Student: How does a nanobody grip a patch where a helix runs into a loop, and nonpolar side chains mingle with exposed backbone and charged groups? The target is an Actinomycetes protein of the Asp23 family, with a cell envelope-related function.

Target sequence: MTSAPEPDRAERLAALVLAVPDVADLHGGQFGEVATYLPGRRVSGISLTEDACAVHISVRYPANVVEVAARVRAALAAELAVPVHVTVEDVRSEGHPR

Starting nanobody: QLQLVESGGGLVQPGGSLRLSCEASGFTFGNLVNYWYRQAPGKQRELVAFIYLETMIIYADSVKGRFTISRDNAKNTVYLQMNSLRPEDTAIYYCVTAKVEGFRKDTYWGKGTPVTVSS

Co-folded model of the target and the binder:
Amino acid sequence: MTSAPEPDRAERLAALVLAVPDVADLHGGQFGEVATYLPGRRVSGISLTEDACAVHISVRYPANVVEVAARVRAALAAELAVPVHVTVEDVRSEGHPR
Amino acid sequence: QLQLVESGGGLVQPGGSLRLSCEASGFTFGNLVNYWYRQAPGKQRELVAFIYLETMIIYADSVKGRFTISRDNAKNTVYLQMNSLRPEDTAIYYCVTAKVEGFRKDTYWGKGTPVTVSS
């Protein structure tokens, strides 16, 4: 039985999300409301409660946002016992590839 | 400093196999994610496969059961074994590596290795 999330768990989940192909960034929501707060720091774009995990991301154009969101959900579902809800806030066209 | 060198591409008949390799050098510590992308002429670039932490492996639906991604950490090399190749697999294949640290994702692309599948 796991207690409340450990401080480094939110950071590891953020790394998993960023590892998913074509995720450009974690997104804190329209008003910065999506976050996990830790002592002295904040993990933007992930809100983990005992009932659910909410994840907000930006996706790199021209990736299929539905496919990217599904992959993020799958990656986190392997690590969590609660439902995972993924929201794509933005689509970006910056950076590689050509 | 991170450099990626792909090899193993070429011309192959339908039903054939190729093994792509991607050797990394100039590598520094950090989380490392390895991807293979491909781009056919006139088409958008697409994910083929990726591997992270040796346990998180995902394939594009179009290659599942035919392609296998793997990594040899001692050799700093990522592989893509491509079996049962089809003409639609014709593309330039790119090795891509990302370092994920401190909520940042720094992505590095290889030059690509061409694969042609034709009779």

Tutor: It has to balance packing against the needs of polar groups. Every structure and change in binding here is computed from modelled interfaces, not measured. Numbering runs sequentially along each chain, with no antibody scheme.

Student: In the binder's CDR1, V33 rests against the target's helical A19. What does V33→A do?

Tutor: It ranks far better and becomes the working design. A33 still touches A19, while binder F50 now reaches A19 too and binder Q44 gains a hydrogen bond to target Y61. The smaller side chain probably lets the helix settle closer.

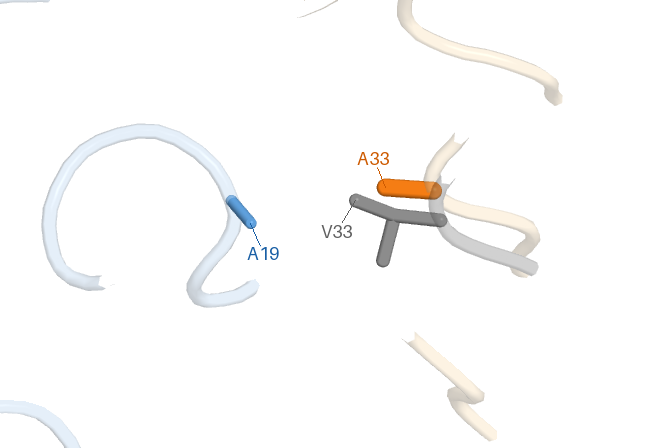
V33→A beside target A19, with the old side chain gray, the new one orange and target residues blue. In every panel, a dashed line is a polar contact in that particular model; a bond that most other predictions lack is treated as absent in the text.

Student: What about R104→V + K105→L in CDR3? R104 only grazes target L18, while K105 lies against it and hydrogen-bonds to the backbone of L18, V20 and V23.

Tutor: That is a much poorer predicted binder, with no reliable placement on the target. Leucine's side chain cannot donate those hydrogen bonds, a likely cost, though the edits aren't separated.

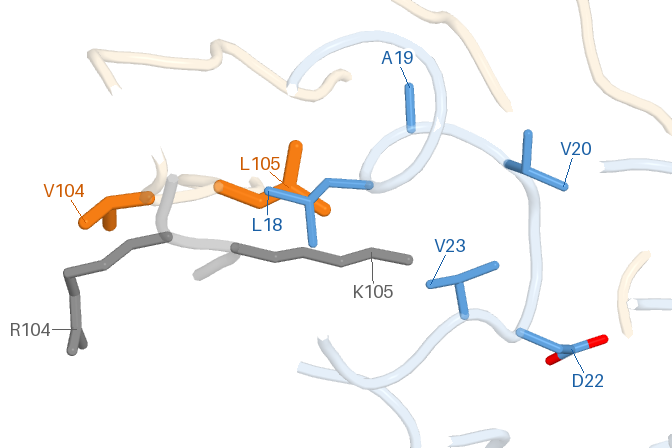
R104→V + K105→L near target L18, V20 and V23.

Student: Y35 in CDR1 hydrogen-bonds to the backbone of target A19 and leans on P21. How does Y35→R fare?

Tutor: It ranks far worse, and its contacts can't be trusted. Arginine can donate hydrogen bonds, but a flexible, charged chain presumably cannot replace a ring that covers proline while holding a hydroxyl in place.

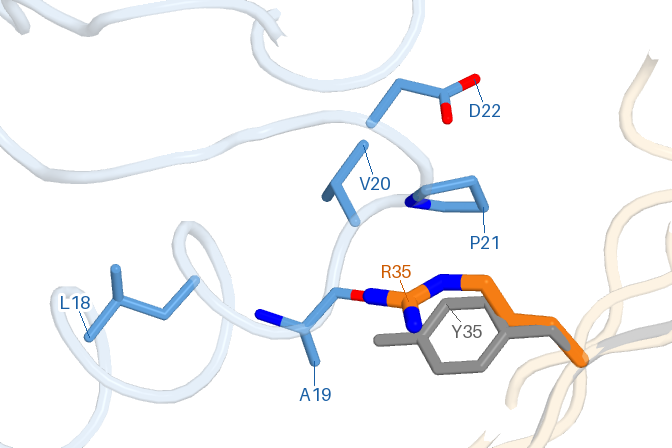
Y35→R overlaid on the earlier pose, near target A19 and P21.

Student: And F103→R + K105→V? In CDR3, F103 touches target E11, A14 and V43, and K105 makes those backbone bonds.

Tutor: The pair is predicted to impair binding severely, leaving no dependable pose. Losing the lysine is again a suspect, though putting a charge at 103 may also hurt.

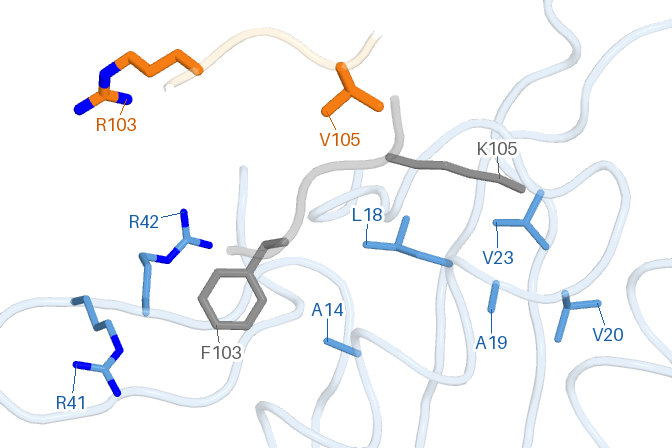
F103→R + K105→V on the earlier pose, near target A14, L18, V20 and V23.

Student: F50 in CDR2 covers target A19 and P21. What happens with F50→W?

Tutor: It ranks about the same, so F50 stays. Tryptophan adds a hydrogen bond to the A19 backbone and contact with target V20, while binder W109 loses target P97. The gains and the loss may cancel.

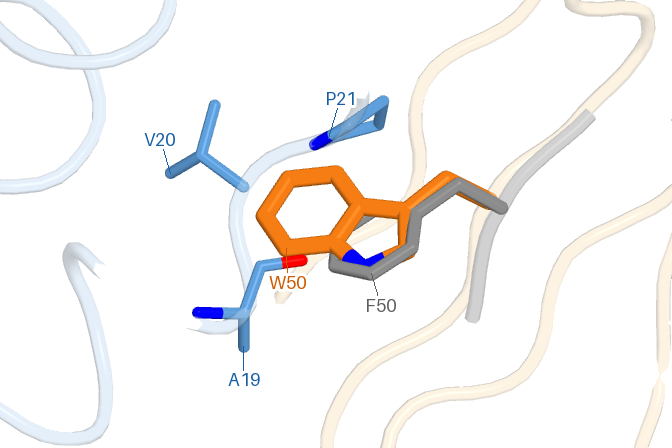
F50→W beside target A19, V20 and P21.

Student: Y35→L + I58→E changes the tyrosine on target A19 and P21, plus a CDR2 isoleucine lying against target R71. The result?

Tutor: A much weaker binder is expected, and no clear arrangement emerges. Glutamate might in principle pair with R71, but any such benefit seems outweighed, plausibly by losing the tyrosine's ring and hydroxyl.

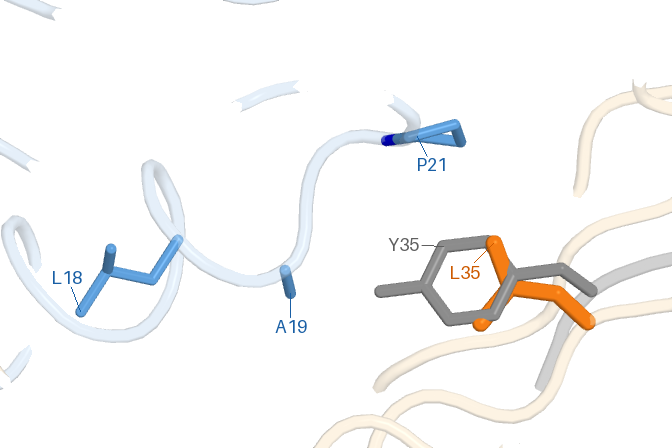
Y35→L beside target L18, A19 and P21.

Student: In CDR2, M56 touches target L16 and A75, while binder F103 meets E11, A14 and V43. What of M56→Y + F103→L?

Tutor: This ranks better, and both edits join the working design. Y56 keeps L16 and adds packing and a hydrogen bond with target E79. L103 retains only V43, and binder K105 loses its bond to target V20. Tyrosine may suit a spot with both nonpolar and acidic neighbours, but neither edit can be credited alone.

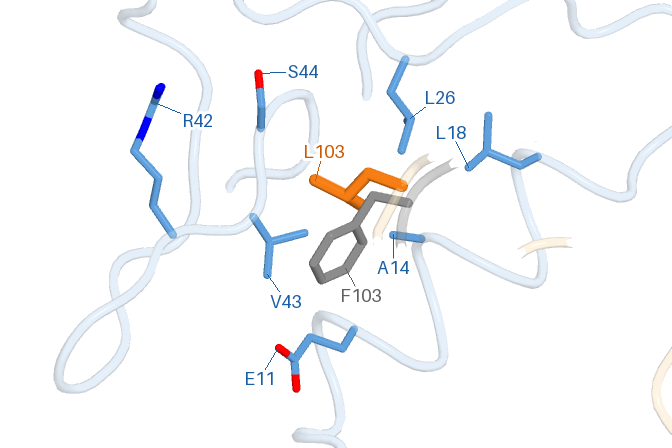
F103→L among target E11, A14, L26 and V43.

Student: What about Y35→K + Y52→F? Y35 sits on target A19 and P21, and Y52 in CDR2 on L16 and A19.

Tutor: The variant ranks far worse and cannot be placed with confidence. Phenylalanine preserves the ring at 52, so lysine at 35 is the likelier culprit, echoing arginine there.

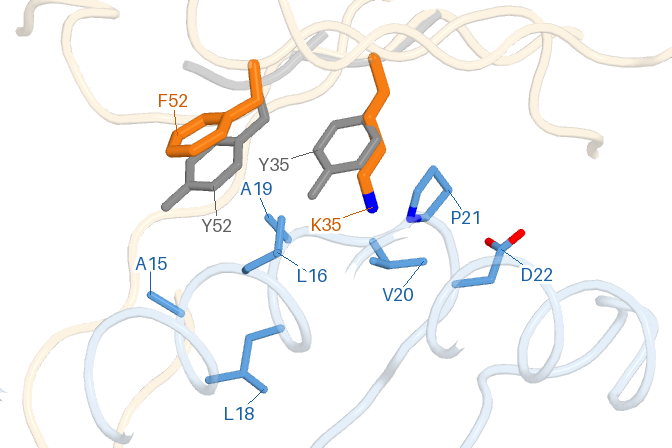
Y35→K + Y52→F on the earlier pose, near target L16, A19 and P21.

Student: Binder Y35 and F50 both contact target A19 and P21. How does Y35→F + F50→Q compare?

Tutor: It is a far poorer predicted binder, with an uncertain pose. A ring at 35 isn't enough in this combination. The missing hydroxyl, the lost aromatic face at 50, or both could be responsible.

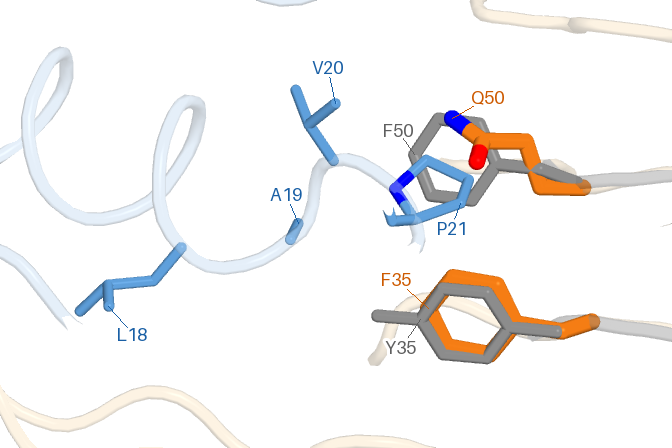
Y35→F + F50→Q on the earlier pose, beside target A19 and P21.

Student: And F50→K + I58→Q, replacing the ring over target A19 and P21 and the isoleucine against R71?

Tutor: Predicted binding falls sharply, and there are no reliable contacts to inspect. Both edits make nonpolar side chains polar, and shedding their water at the interface may be costly.

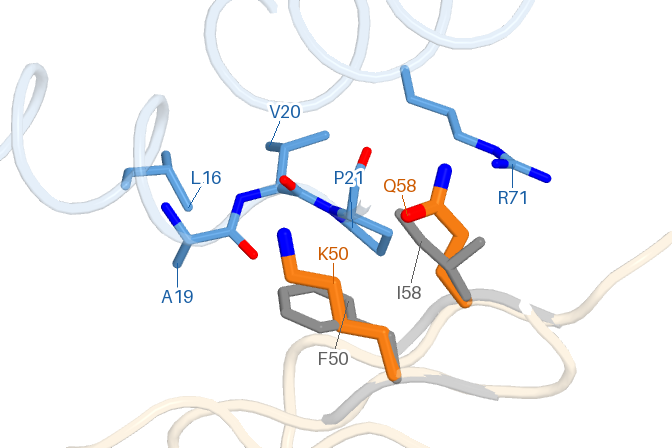
F50→K + I58→Q on the earlier pose, near target A19, P21 and R71.

Student: F50→L + Y56→V changes that same ring and the tyrosine on target L16 and E79. Where does it rank?

Tutor: Far below the working design, without a convincing pose. Both replacements are hydrophobic, which suggests that reach, shape or the bond to E79 also matters.

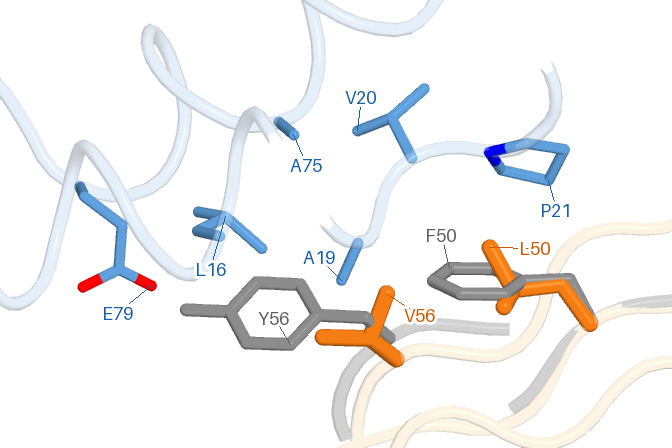
F50→L + Y56→V on the earlier pose, near target L16, A19, P21 and E79.

Student: What about A33→L + Y56→R? A33 faces target A19, and Y56 spans L16 and E79.

Tutor: It is expected to be a much weaker binder, and its placement is unresolved. Arginine could complement E79, but leucine probably crowds A19, given that even valine ranks well below alanine at 33.

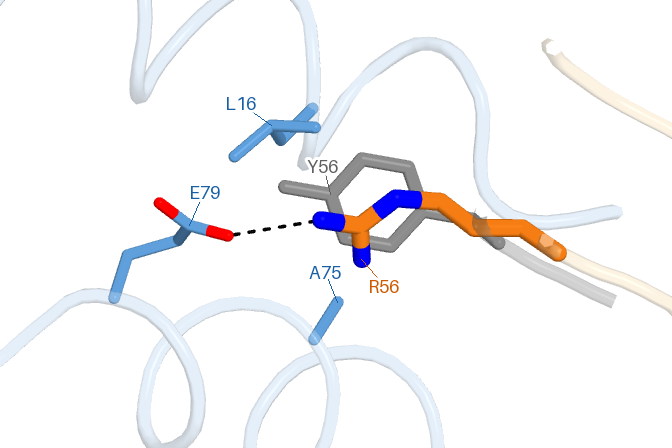
Y56→R beside target L16, A75 and E79.

Student: How about Y56→V + R104→Y, where Y56 contacts target L16 and E79, and R104 just brushes L18?

Tutor: That ranks far worse. V56 touches target L16 and A75 but no longer E79, and Y104 still only brushes L18. Binder L103 shifts from target V43 to L18, while binder L47 and F50 pick up R71 and V20, respectively. Losing the tyrosine's hold on E79 seems the likeliest cost.

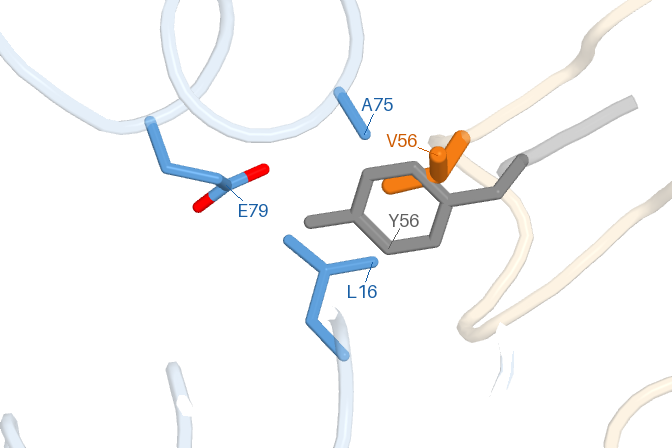
Y56→V beside target L16, A75 and E79.

Student: With A33 against target A19 and L103 against target V43, what does A33→L + L103→D do?

Tutor: It is predicted to impair binding greatly, and gives no trustworthy complex. Crowding at 33 could explain this, as could placing a carboxylate against a nonpolar valine.

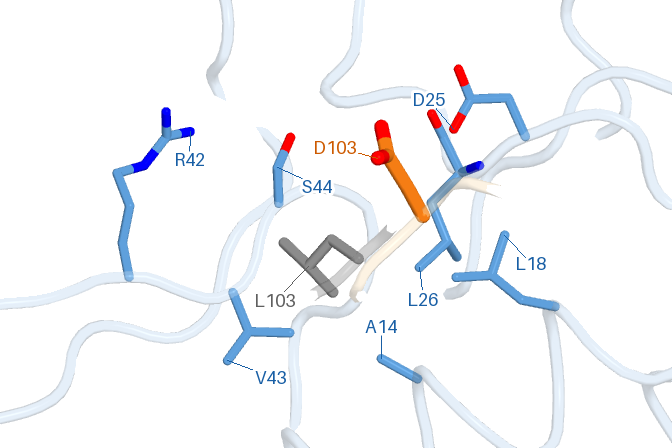
L103→D on the earlier pose, near target L26, V43 and S44.

Student: And A33→V + Y56→K, at the positions facing target A19 and the L16 and E79 pair?

Tutor: It ranks worse. V33 touches A19, K56 keeps L16 and forms a salt bridge with E79, and binder K105 regains its bond to target V20. Valine's earlier disadvantage may account for the drop, so this doesn't show that lysine itself is harmful.

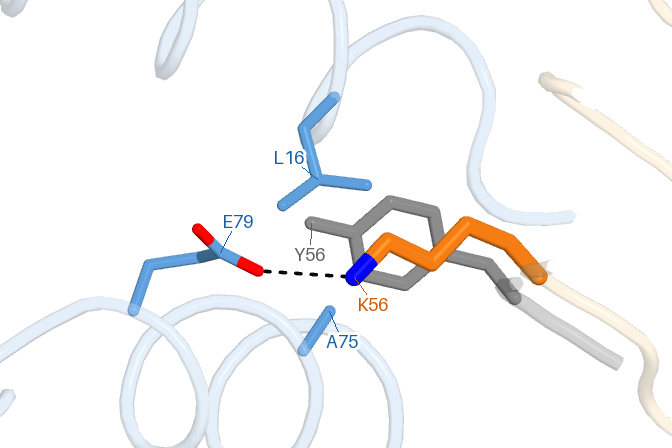
Y56→K beside target L16, A75 and E79.

Student: What does A33→M do alone, at that contact with target A19?

Tutor: It makes a far poorer predicted binder, with no settled pose. Even a flexible nonpolar chain fares badly here, supporting the inference that there is very little room.

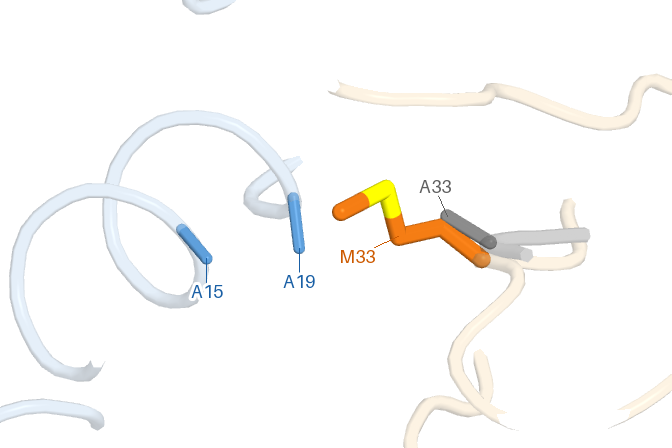
A33→M near target A15 and A19.

Student: And F50→Y, on the ring covering target A19 and P21?

Tutor: The ranking is essentially unchanged, so the working design keeps F50. Y50 holds those contacts and adds target V20, whose backbone again bonds to binder K105. As with tryptophan, the aromatic face seems to supply what is needed.

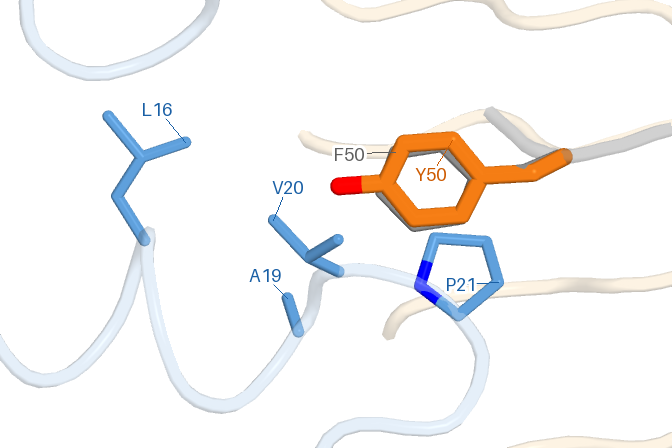
F50→Y beside target A19, V20 and P21.

Student: In CDR3, V100 lies against target A15 and L18, and R104 skims L18. How does V100→M + R104→Y fare?

Tutor: It is predicted to improve binding, and both edits are kept. M100 touches A15 and L18 and extends to target A19, while Y104 only skims L18 and D25. Binder L103 leaves target V43 for L26 and S44, forming a backbone-to-backbone hydrogen bond with L26. Methionine's reach and a resettled loop may both help, though the edits' shares are unknown.

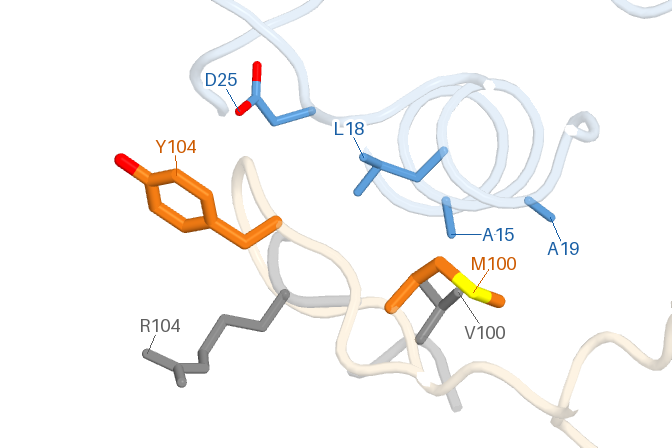
V100→M + R104→Y near target A15, L18, A19 and D25.

Student: Which design ranks best overall?

Tutor: The one carrying V33→A + M56→Y + V100→M + F103→L + R104→Y. It ranks far better than the start, and its interface is confidently predicted.

Its sequence: QLQLVESGGGLVQPGGSLRLSCEASGFTFGNLANYWYRQAPGKQRELVAFIYLETYIIYADSVKGRFTISRDNAKNTVYLQMNSLRPEDTAIYYCVTAKMEGLYKDTYWGKGTPVTVSS

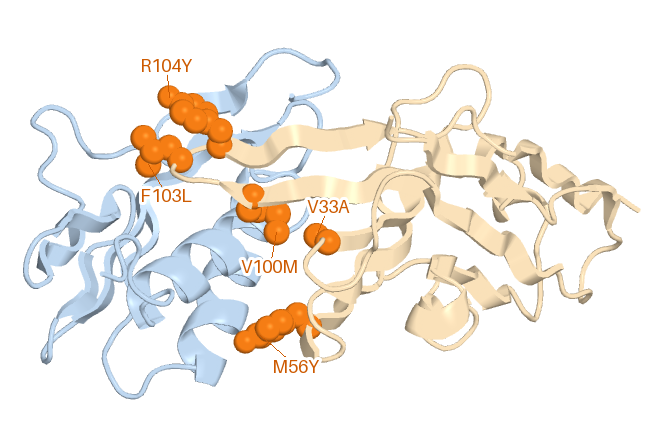
The whole final complex, with the target pale blue, the binder pale orange and side chains that differ from the start as orange spheres.

Student: So what does this target want from a binder?

Tutor: The predictions favor a close fit around target A19 and P21. On the binder, that means a small alanine at 33, a tyrosine at 35 offering both a ring and a hydrogen bond to backbone, and an aromatic at 50, where phenylalanine, tyrosine and tryptophan rank alike. Single edits support those preferences.

Paired edits suggest, less firmly, lysine at 105 to bond with the target's backbone where the helix ends, tyrosine at 56 to span target L16 and E79, methionine at 100 along the helix, and a nonpolar residue such as leucine at 103. Binder Y52 and I58 add packing, and framework Y37 and Q44 add hydrogen bonds, though none is examined alone.

The predictions argue against bulk at 33, replacing Y35 or K105, and giving up the ring at 50. Extra contacts alone don't guarantee a better predicted binder.